The target was a bacterial exonuclease domain-containing protein, possibly just one domain of it.

Target sequence: MRQIVLDTETTGLEADQGHRIIEIGCLELKDRRQTGHNFWHYLNPDREIDAGAIAVHGLTNEFLADKPRFSMLAKELWDYLAGA

Starting binder: QRIINLIDAAGSKDEEELSKAAEKIIELIEKELEDSEGVKVFRFKSKDSVRKLIKSGEYKKYMSSSILVFMLPLFEEFPDEEIEIKVFAVKNN

A model of the two together, with the target as the first chain:
């Protein structure tokens, strides 16, 4: 079975406040073993990051300004998650 | 229909922590503790299913909000895809 171990960072902690992801880290597992085919990207959220979130992850709007927006990465992310 | 199996490793600061979280969850799955006291499985077929879980607050015992924030734009970007996302999460407490 193929499984993706996932962690993300966001612009804020409240699920219903329109927050966006700013970092995706993925490890692929096949038959419960790491394949080494990982997916790790920063994203430009194109919005302000809450100060409380910065205190947790240390990522700033300045650092993320030259990173792709979610829509630009979405196809690659989809292909990775679905295993295409 | 495609099934995407996600293991929630929220709280990981780097690749090493992510790998350690994966090993823990894999051990629980290998011991057949899925859908048991050790691992909770959440199933999402649409952005509406994600929103229902957010509103209920049930997820807070098992995962951070970040994985839910992740899934909403994914379902919005690919609304015509027939997918199911299964999230394997370890109880936080």
């Amino acid at each position: 079975m193929r499984q993706i171990v996932l962690d993300t960072e966001t612009t804020g902690l409240e699920a219903d406040q329109g927050h966006r992801i700013i970092e995706i880290g993925c490890l692929e597992l096949k038959d419960r073993r790491q394949t080494g085919h990982n997916f790790w990207h920063y994203l430009n959220p194109d919005r302000e990051i809450d100060a409380g979130a910065i205190a947790v992850h240390g990522l700033t709007n300045e650092f993320l300004a030259d990173k792709p927006r979610f829509s630009m990465l979405a196809k690659e992310l989809w292909d990775y998650l679905a295993g295409a | 229909q495609r099934i995407i199996n996600l293991i929630d490793a929220a709280g990981s600061k780097d690749e090493e922590e992510l790998s350690k979280a994966a090993e823990k969850i894999i051990e629980l799955i290998e011991k057949e503790l899925e859908d048991s006291e050790g691992v909770k499985v959440f199933r999402f077929k649409s952005k509406d299913s994600v929103r229902k879980l957010i509103k209920s607050g049930e997820y807070k015992k098992y995962m951070s909000s970040s994985i839910l924030v992740f899934m909403l734009p994914l379902f919005e970007e690919f609304p015509d895809e027939e997918i199911e996302i299964k999230v394997f999460a370890v109880k936080n407490n």

Every structure and effect on binding below was computed rather than measured, with each outcome judged from the predicted interface.

## Step 1: A10 and S12

The edits were A10→P and S12→H, in the loop after the binder's first strand. A10 grazed target L6 and D7, and S12 hydrogen-bonded to target D7 through its backbone. The binder bearing them was predicted to engage the target far less tightly than the template, the best design so far, and was dropped. It had no reliable pose, though proline may have distorted the loop.

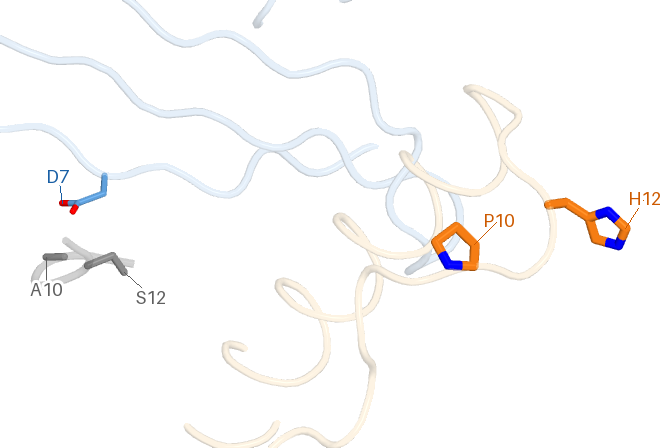
S12→H and A10→P overlaid on the template's pose near target D7, with old side chains gray, new ones orange and target residues blue. Throughout, dashed lines are the polar contacts of just the one model drawn; the text goes by what most predictions agree on, which may be fewer bonds.

## Step 2: G11, E15 and A22

G11→D changed a loop residue that brushed target D7. In helix 1, E15→K and A22→V changed residues resting on target W40 and V5, respectively. Under these edits, predicted affinity fell steeply, and the template stayed. The pose was uncertain, but branched valine may have fitted poorly where alanine had sat.

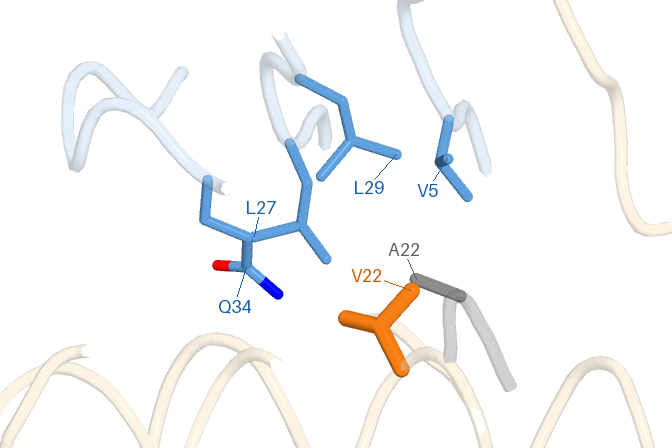
A22→V near target V5, L27, L29 and Q34.

## Step 3: V69, F70 and F78

The edits were V69→T, F70→Q and F78→V. In helix 3, V69 touched target T10, H19, R20 and I21, while F70 nestled among target L6, T8, I21, L77 and L81. Loop residue F78 covered target A74 and W78. Afterward, computed affinity was far lower, and the edits were discarded. No dependable pose emerged; losing both phenyl rings plausibly left greasy target surface uncovered.

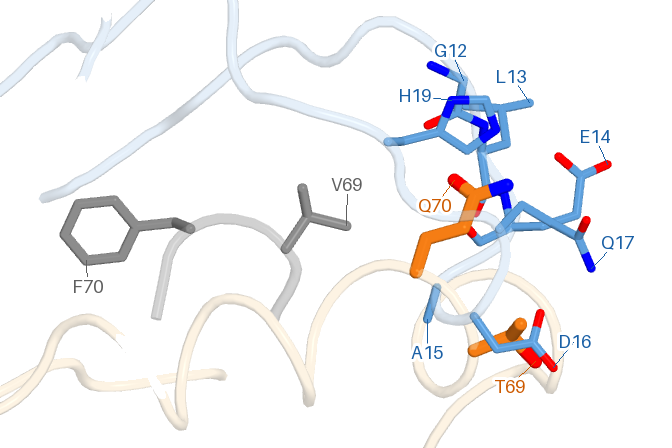
F70→Q and V69→T overlaid on the template's pose, with target L13, A15, D16 and H19.

## Step 4: E15, A22 and F70

E15→S and A22→H altered helix 1's contacts with target W40 and V5, and F70→Y altered the ring beside target L6 and I21. So edited, the binder was predicted to bind much less readily and was set aside. Its placement was unresolved. Histidine may have been too bulky, or tyrosine's hydroxyl unwelcome among nonpolar neighbors.

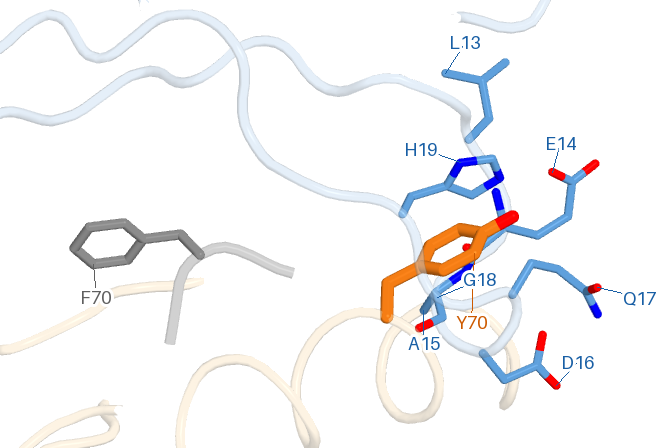
F70→Y overlaid on the template's pose, with target residues L13 through H19.

## Step 5: L74, F78 and E81

The edits were L74→K, F78→Y and E81→Q. L74, in helix 3, lightly touched target F70 and L81, while binder F78 and E81 both leaned on target W78. The variant's predicted affinity decreased sharply, so the template remained. There was no trustworthy pose, but a new charge and hydroxyl probably suited this hydrophobic patch poorly.

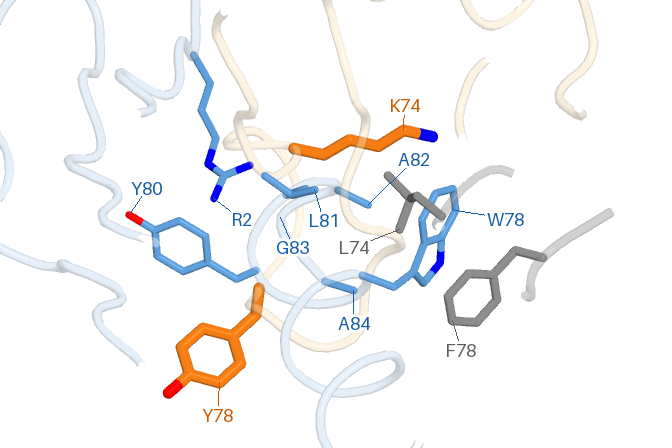
F78→Y and L74→K overlaid on the template's pose, near target W78, L81 and A82.

## Step 6: R2, L6 and F78

R2→M and L6→W changed strand 1 residues lying against target A82 and I4, respectively, and F78→A removed the ring beside target W78. The binder bearing them was expected to hold far less tightly than the template and was not kept. With the pose unsettled, crowding at binder position 6 and a gap at 78 were only possible explanations.

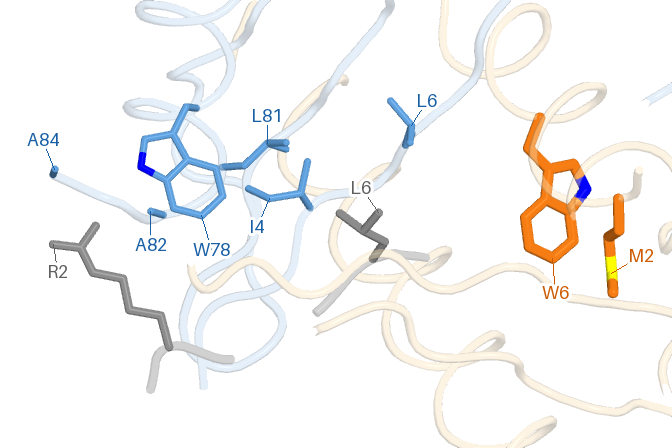
R2→M and L6→W overlaid on the template's pose, near target I4, L6, L81 and A82.

## Step 7: L6, S12 and D14

The edits were L6→I, S12→L and D14→S. Binder L6 met target I4, S12 bonded to target D7, and loop residue D14 skimmed target W40. Under these edits, modelled affinity dropped a long way, and none was retained. The complex was too uncertain to reveal why.

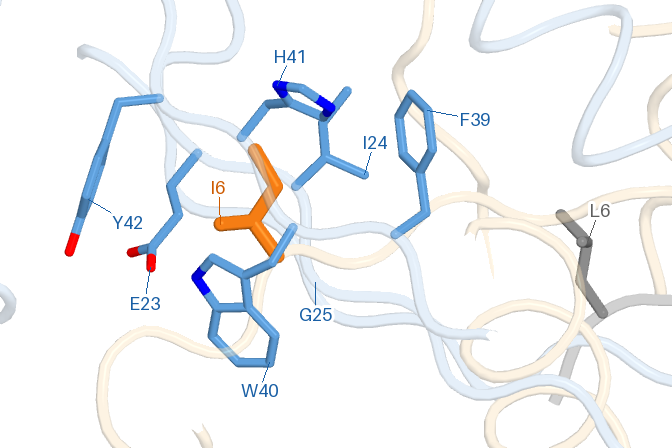
L6→I overlaid on the template's pose, with target E23, I24, G25 and W40.

## Step 8: N5 and E77

N5→H changed a strand 1 residue that paired with target I4, touched target M1 and Q3, and hydrogen-bonded to target R2's backbone. E77→Q changed a helix 3 residue against target A74. After both, predicted affinity was much lower, and the template stood. Histidine may have disturbed the strand pairing, though no reliable pose showed it.

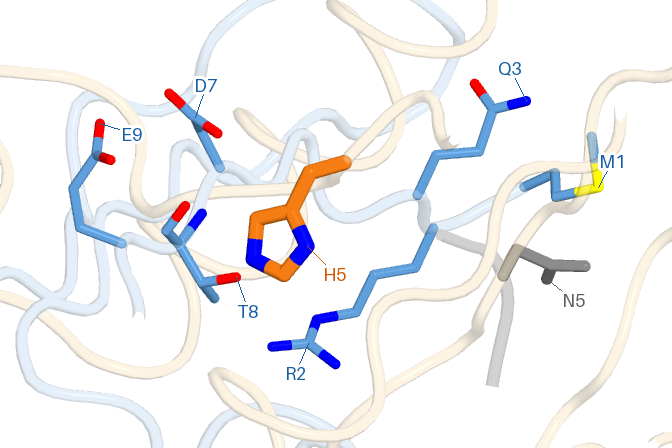
N5→H overlaid on the template's pose, near target M1, R2 and Q3.

## Step 9: G11, D14 and I83

G11→E and D14→K changed loop residues in faint contact with target D7 and W40, respectively. I83→V shortened a strand 3 side chain touching target W78. The edited binder was predicted to bind far less readily and was dropped. Its pose was doubtful; the loop may have needed glycine's flexibility, or valine may have fallen short of the tryptophan.

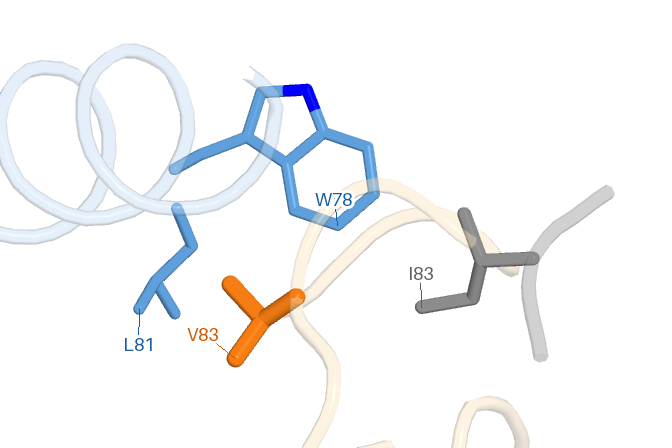
I83→V overlaid on the template's pose, near target W78 and L81.

## Step 10: S66 and I83

The edits were S66→A and I83→Y. S66, in helix 3, hydrogen-bonded to both the backbone and side chain of target T8, and I83 rested on target W78. The variant's computed affinity decreased greatly, leaving the template unchanged. No firm pose was found, but alanine lacks serine's bonding hydroxyl, and tyrosine may have been too large.

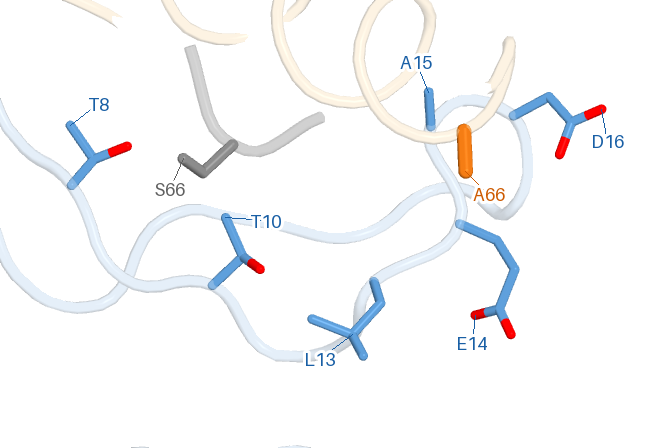
S66→A overlaid on the template's pose, near target T8, T10 and L13.

## Step 11: L6, D8 and P73

The edits were L6→W, D8→Y and P73→W. Binder L6 touched target I4, loop residue D8 grazed target L6, and P73 in helix 3 met target F70. The binder bearing them was predicted to engage less tightly than the template and was not adopted.

W6 reached target I4, L6 and L81, Y8 stayed peripheral, and W73 met target R20 and F70 while bonding to target H19's backbone. However, binder I4 lost target L81, and N5 lost its bond to target R2. The added bulk may have unseated strand 1.

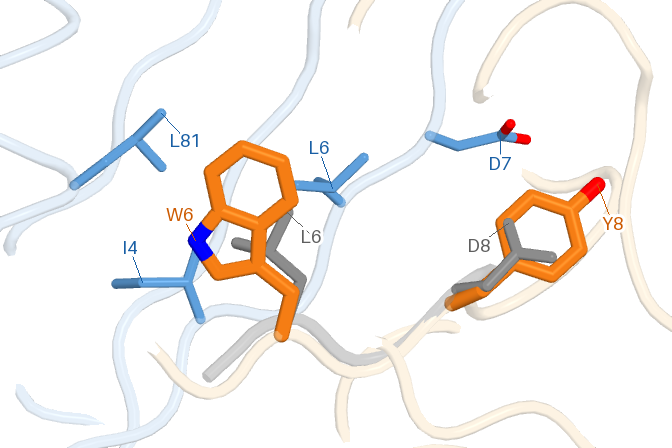
L6→W and D8→Y near target I4, L6, D7 and L81.

## Step 12: A10, S66 and P73

The edits were A10→I, S66→Q and P73→Q. A10 had brushed target L6 and D7, S66 had bonded to target T8, and P73 had touched target F70. Under these edits, predicted affinity rose, and the variant became the template.

Q73 lay against target R20, I21 and F70 and hydrogen-bonded to target I21's backbone. Q66 touched target T8 and T10 without serine's bonds, and I10 made no lasting contact. Glutamine at 73 plausibly helped by reaching an exposed backbone group and relieving helix 3 of a proline, although its effect was not isolated.

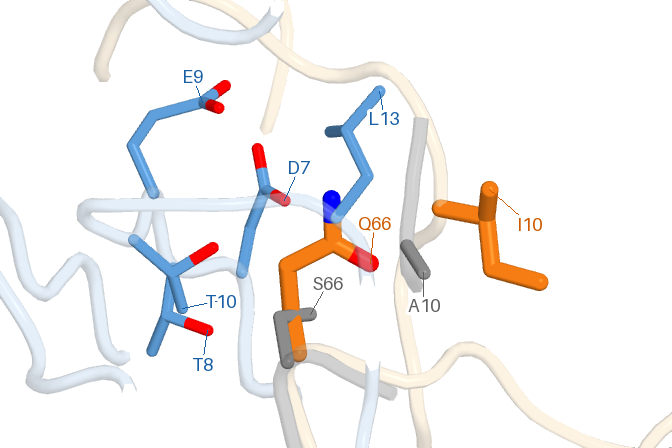
S66→Q and A10→I near target D7, T8, E9 and T10.

## Step 13: Q1, Q66 and V69

The edits were Q1→M, Q66→S and V69→D. Q1 had no stable target contact, Q66 touched target T8 and T10, and V69 lay against target T10, H19, R20 and I21. Afterward, modelled affinity was higher, and all three were carried forward.

S66 regained hydrogen bonds to target T8, while binder M1 still had no steady partner. D69 traded valine's packing for a bond to target D16's backbone, and binder R51 formed a salt bridge with that aspartate. These polar links probably suited the target's exposed loop.

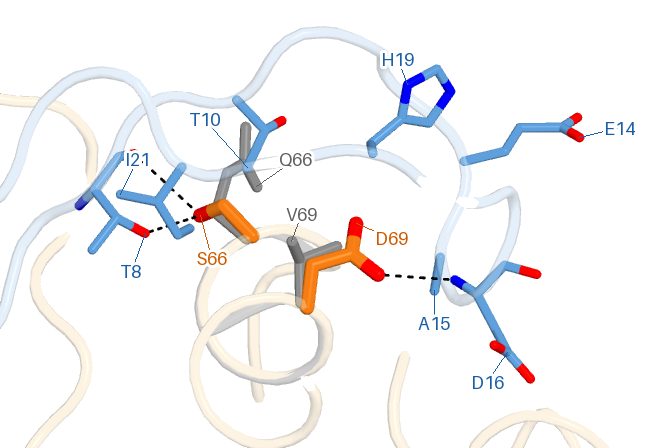
V69→D and Q66→S near target T8, T10, D16 and H19.

## Step 14: N5, S19 and F78

The edits were N5→L, S19→A and F78→V. N5 bonded to the backbone of target R2 and I4, S19 in helix 1 bonded to target Q34, and F78 covered target A74 and W78. So edited, the binder was expected to bind far less readily, and the template stayed.

L5 only grazed target I4, A19 lost the bonds to target Q34, and V78 kept target W78 but not A74. Weakening three separate anchors together likely explained the drop.

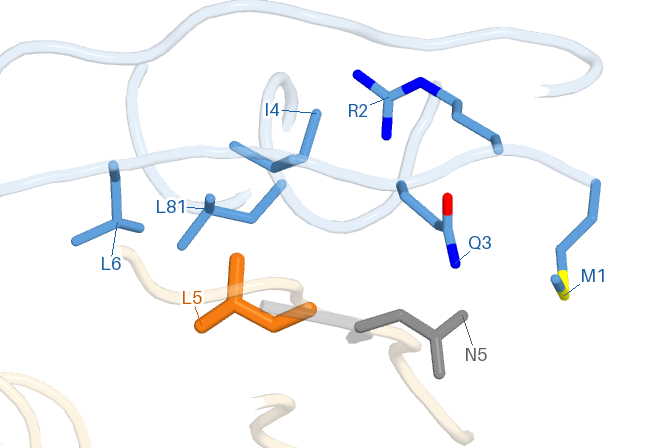
N5→L near target R2, Q3, I4 and L6.

## Step 15: R51, S65 and D69

The edits were R51→N, S65→N and D69→V. R51, in helix 2, was salt-bridged to target D16, and D69 bonded to the same residue's backbone. S65 bonded to target L13's backbone and touched target A15. The variant's predicted affinity decreased steeply, and it was discarded.

N65 kept serine's bond and V69 touched target T10, H19 and R20, but N51 had no steady contact. Both links to target D16 were gone, which suggested that valine's packing could not replace them.

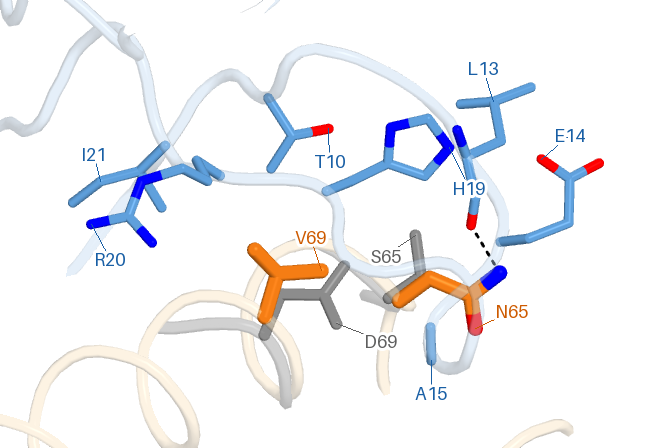
D69→V and S65→N near target T10, L13, A15 and H19.

## Step 16: D8 and S12

D8→P and S12→K both lay in the loop after strand 1, where D8 grazed target L6, and S12 touched and bonded to target D7. The binder bearing them was predicted to engage more tightly than the template and replaced it.

P8 remained marginal, and K12 kept the backbone bond to target D7. Elsewhere, binder A22 gained target Q34 and S66 gained target T10. Local contacts explained little, though exchanging an acid for a base may have suited the acidic target residues nearby.

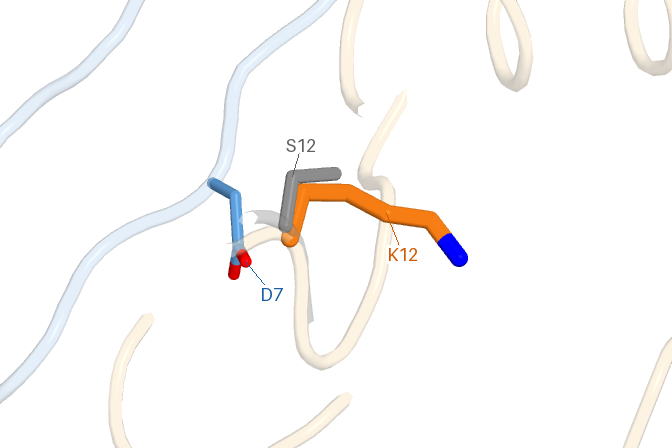
S12→K beside target D7.

## Step 17: N5, E15 and E30

The edits were N5→L, E15→Q and E30→D. N5 bonded to target R2 and I4. In helix 1, E15 bonded to target N38 and touched target W40, while E30 lay against target R32. Under these edits, computed affinity moved upward, giving a new template.

Q15 kept only target W40, and D30 formed a salt bridge with target R32. L5 rested on target I4, and strand 1 apparently slid by one residue: binder I4 and L6 now made the backbone pairing, and binder M1 reached target W78, L81 and A82. That arrangement may have suited leucine, although the same edit had appeared in step 14's predicted loss, with different companions and template.

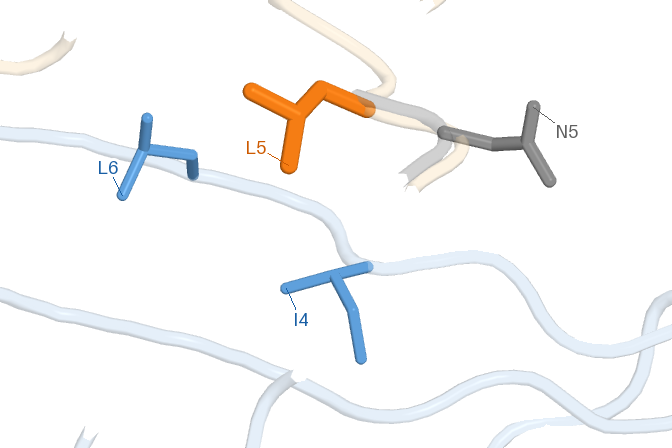
N5→L near target I4 and L6, with the old binder overlaid on the new pose.

## Step 18: I4, L6 and E76

The edits were I4→R, L6→F and E76→M. Binder I4 paired with target I4 and touched target M1 and Q3. Binder L6 paired with target I4 and L6 and touched target Q3 and V5. E76, in helix 3, was salt-bridged to target R20. Afterward, predicted affinity was lower, and the template was kept.

F6 preserved leucine's contacts. R4 bonded to target A84's backbone but lost the strand pairing, M76 had no steady partner, and binder K12 lost a salt bridge to target E23. The missing pairing and charge interactions were the likely cost.

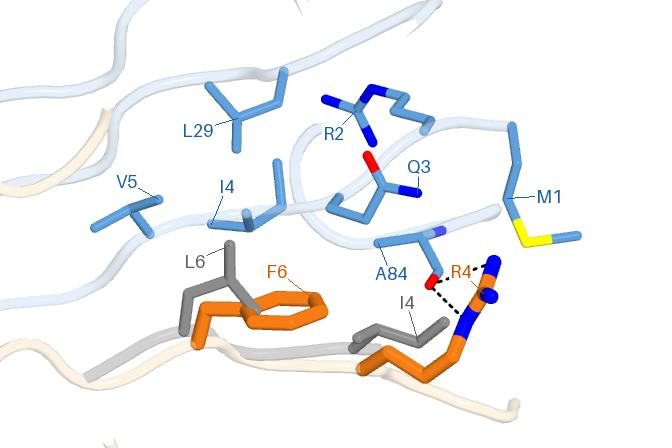
L6→F and I4→R near target M1, Q3, I4, V5 and A84.

## Step 19: G11, D69 and I83

The edits were G11→P, D69→H and I83→V. G11 brushed target D7, D69 bonded to target D16's backbone, and I83 touched target W78. The edited binder was predicted to bind less readily and was not retained.

H69 touched target T10, A15 and H19 and bonded to the backbone of target E14 and H19 instead of D16. P11 stayed peripheral, V83 lost target W78, and binder K12 lost target E9 and E23. Histidine's new contacts apparently did not offset these losses.

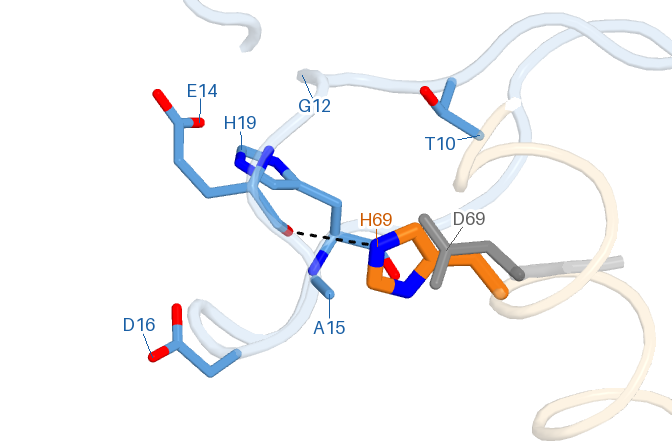
D69→H near target T10, E14, A15, D16 and H19.

## What the predictions favored

The best design came from step 17 and was predicted, with a confident interface, to bind far better than the start. It carried Q1→M, N5→L, D8→P, A10→I, S12→K, E15→Q, E30→D, V69→D and P73→Q.

Final binder: MRIILLIPAIGKKDQEELSKAAEKIIELIDKELEDSEGVKVFRFKSKDSVRKLIKSGEYKKYMSSSILDFMLQLFEEFPDEEIEIKVFAVKNN

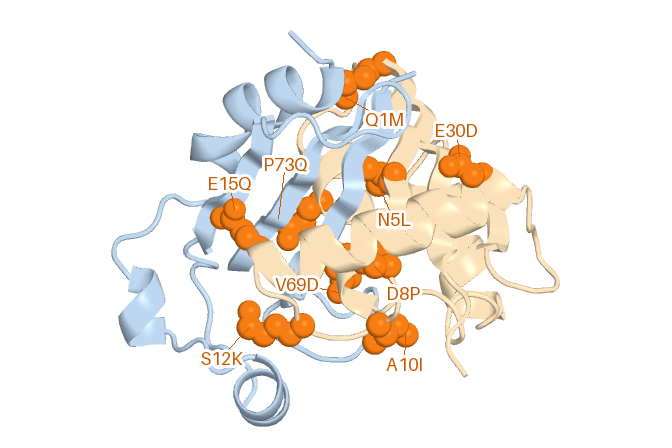
The final complex, with the target pale blue, the binder pale orange and side chains that differ from the start as orange spheres.

Because edits always came in groups, single-position preferences remained inferences. The predictions favored a nonpolar binder strand, at positions 4 to 7, paired with the backbone of target I4 and L6. They also favored hydrophobic cover on both sides of the target's sheet. On one side, binder F70 sat among target L6, I21 and L77, with binder M1, F78 and I83 around target W78. On the other, binder L18, A22 and I26 covered target V5, L27, L29 and W40.

Around that core, the predictions favored matched polar side chains. Binder S66, D69 and Q73 hydrogen-bonded to target T8, D16 and I21, respectively, and binder S19 to target Q34. Binder K12 and R51 met target acids E23 and D16, while binder D30 and E76 met target R32 and R20.

Every variant that replaced binder G11, A22, F70, F78 or I83, or put an aromatic ring at binder position 6, was predicted to bind worse. The predictions argued for avoiding those edits, and against trading the strand pairing or the links to target D16 for extra packing.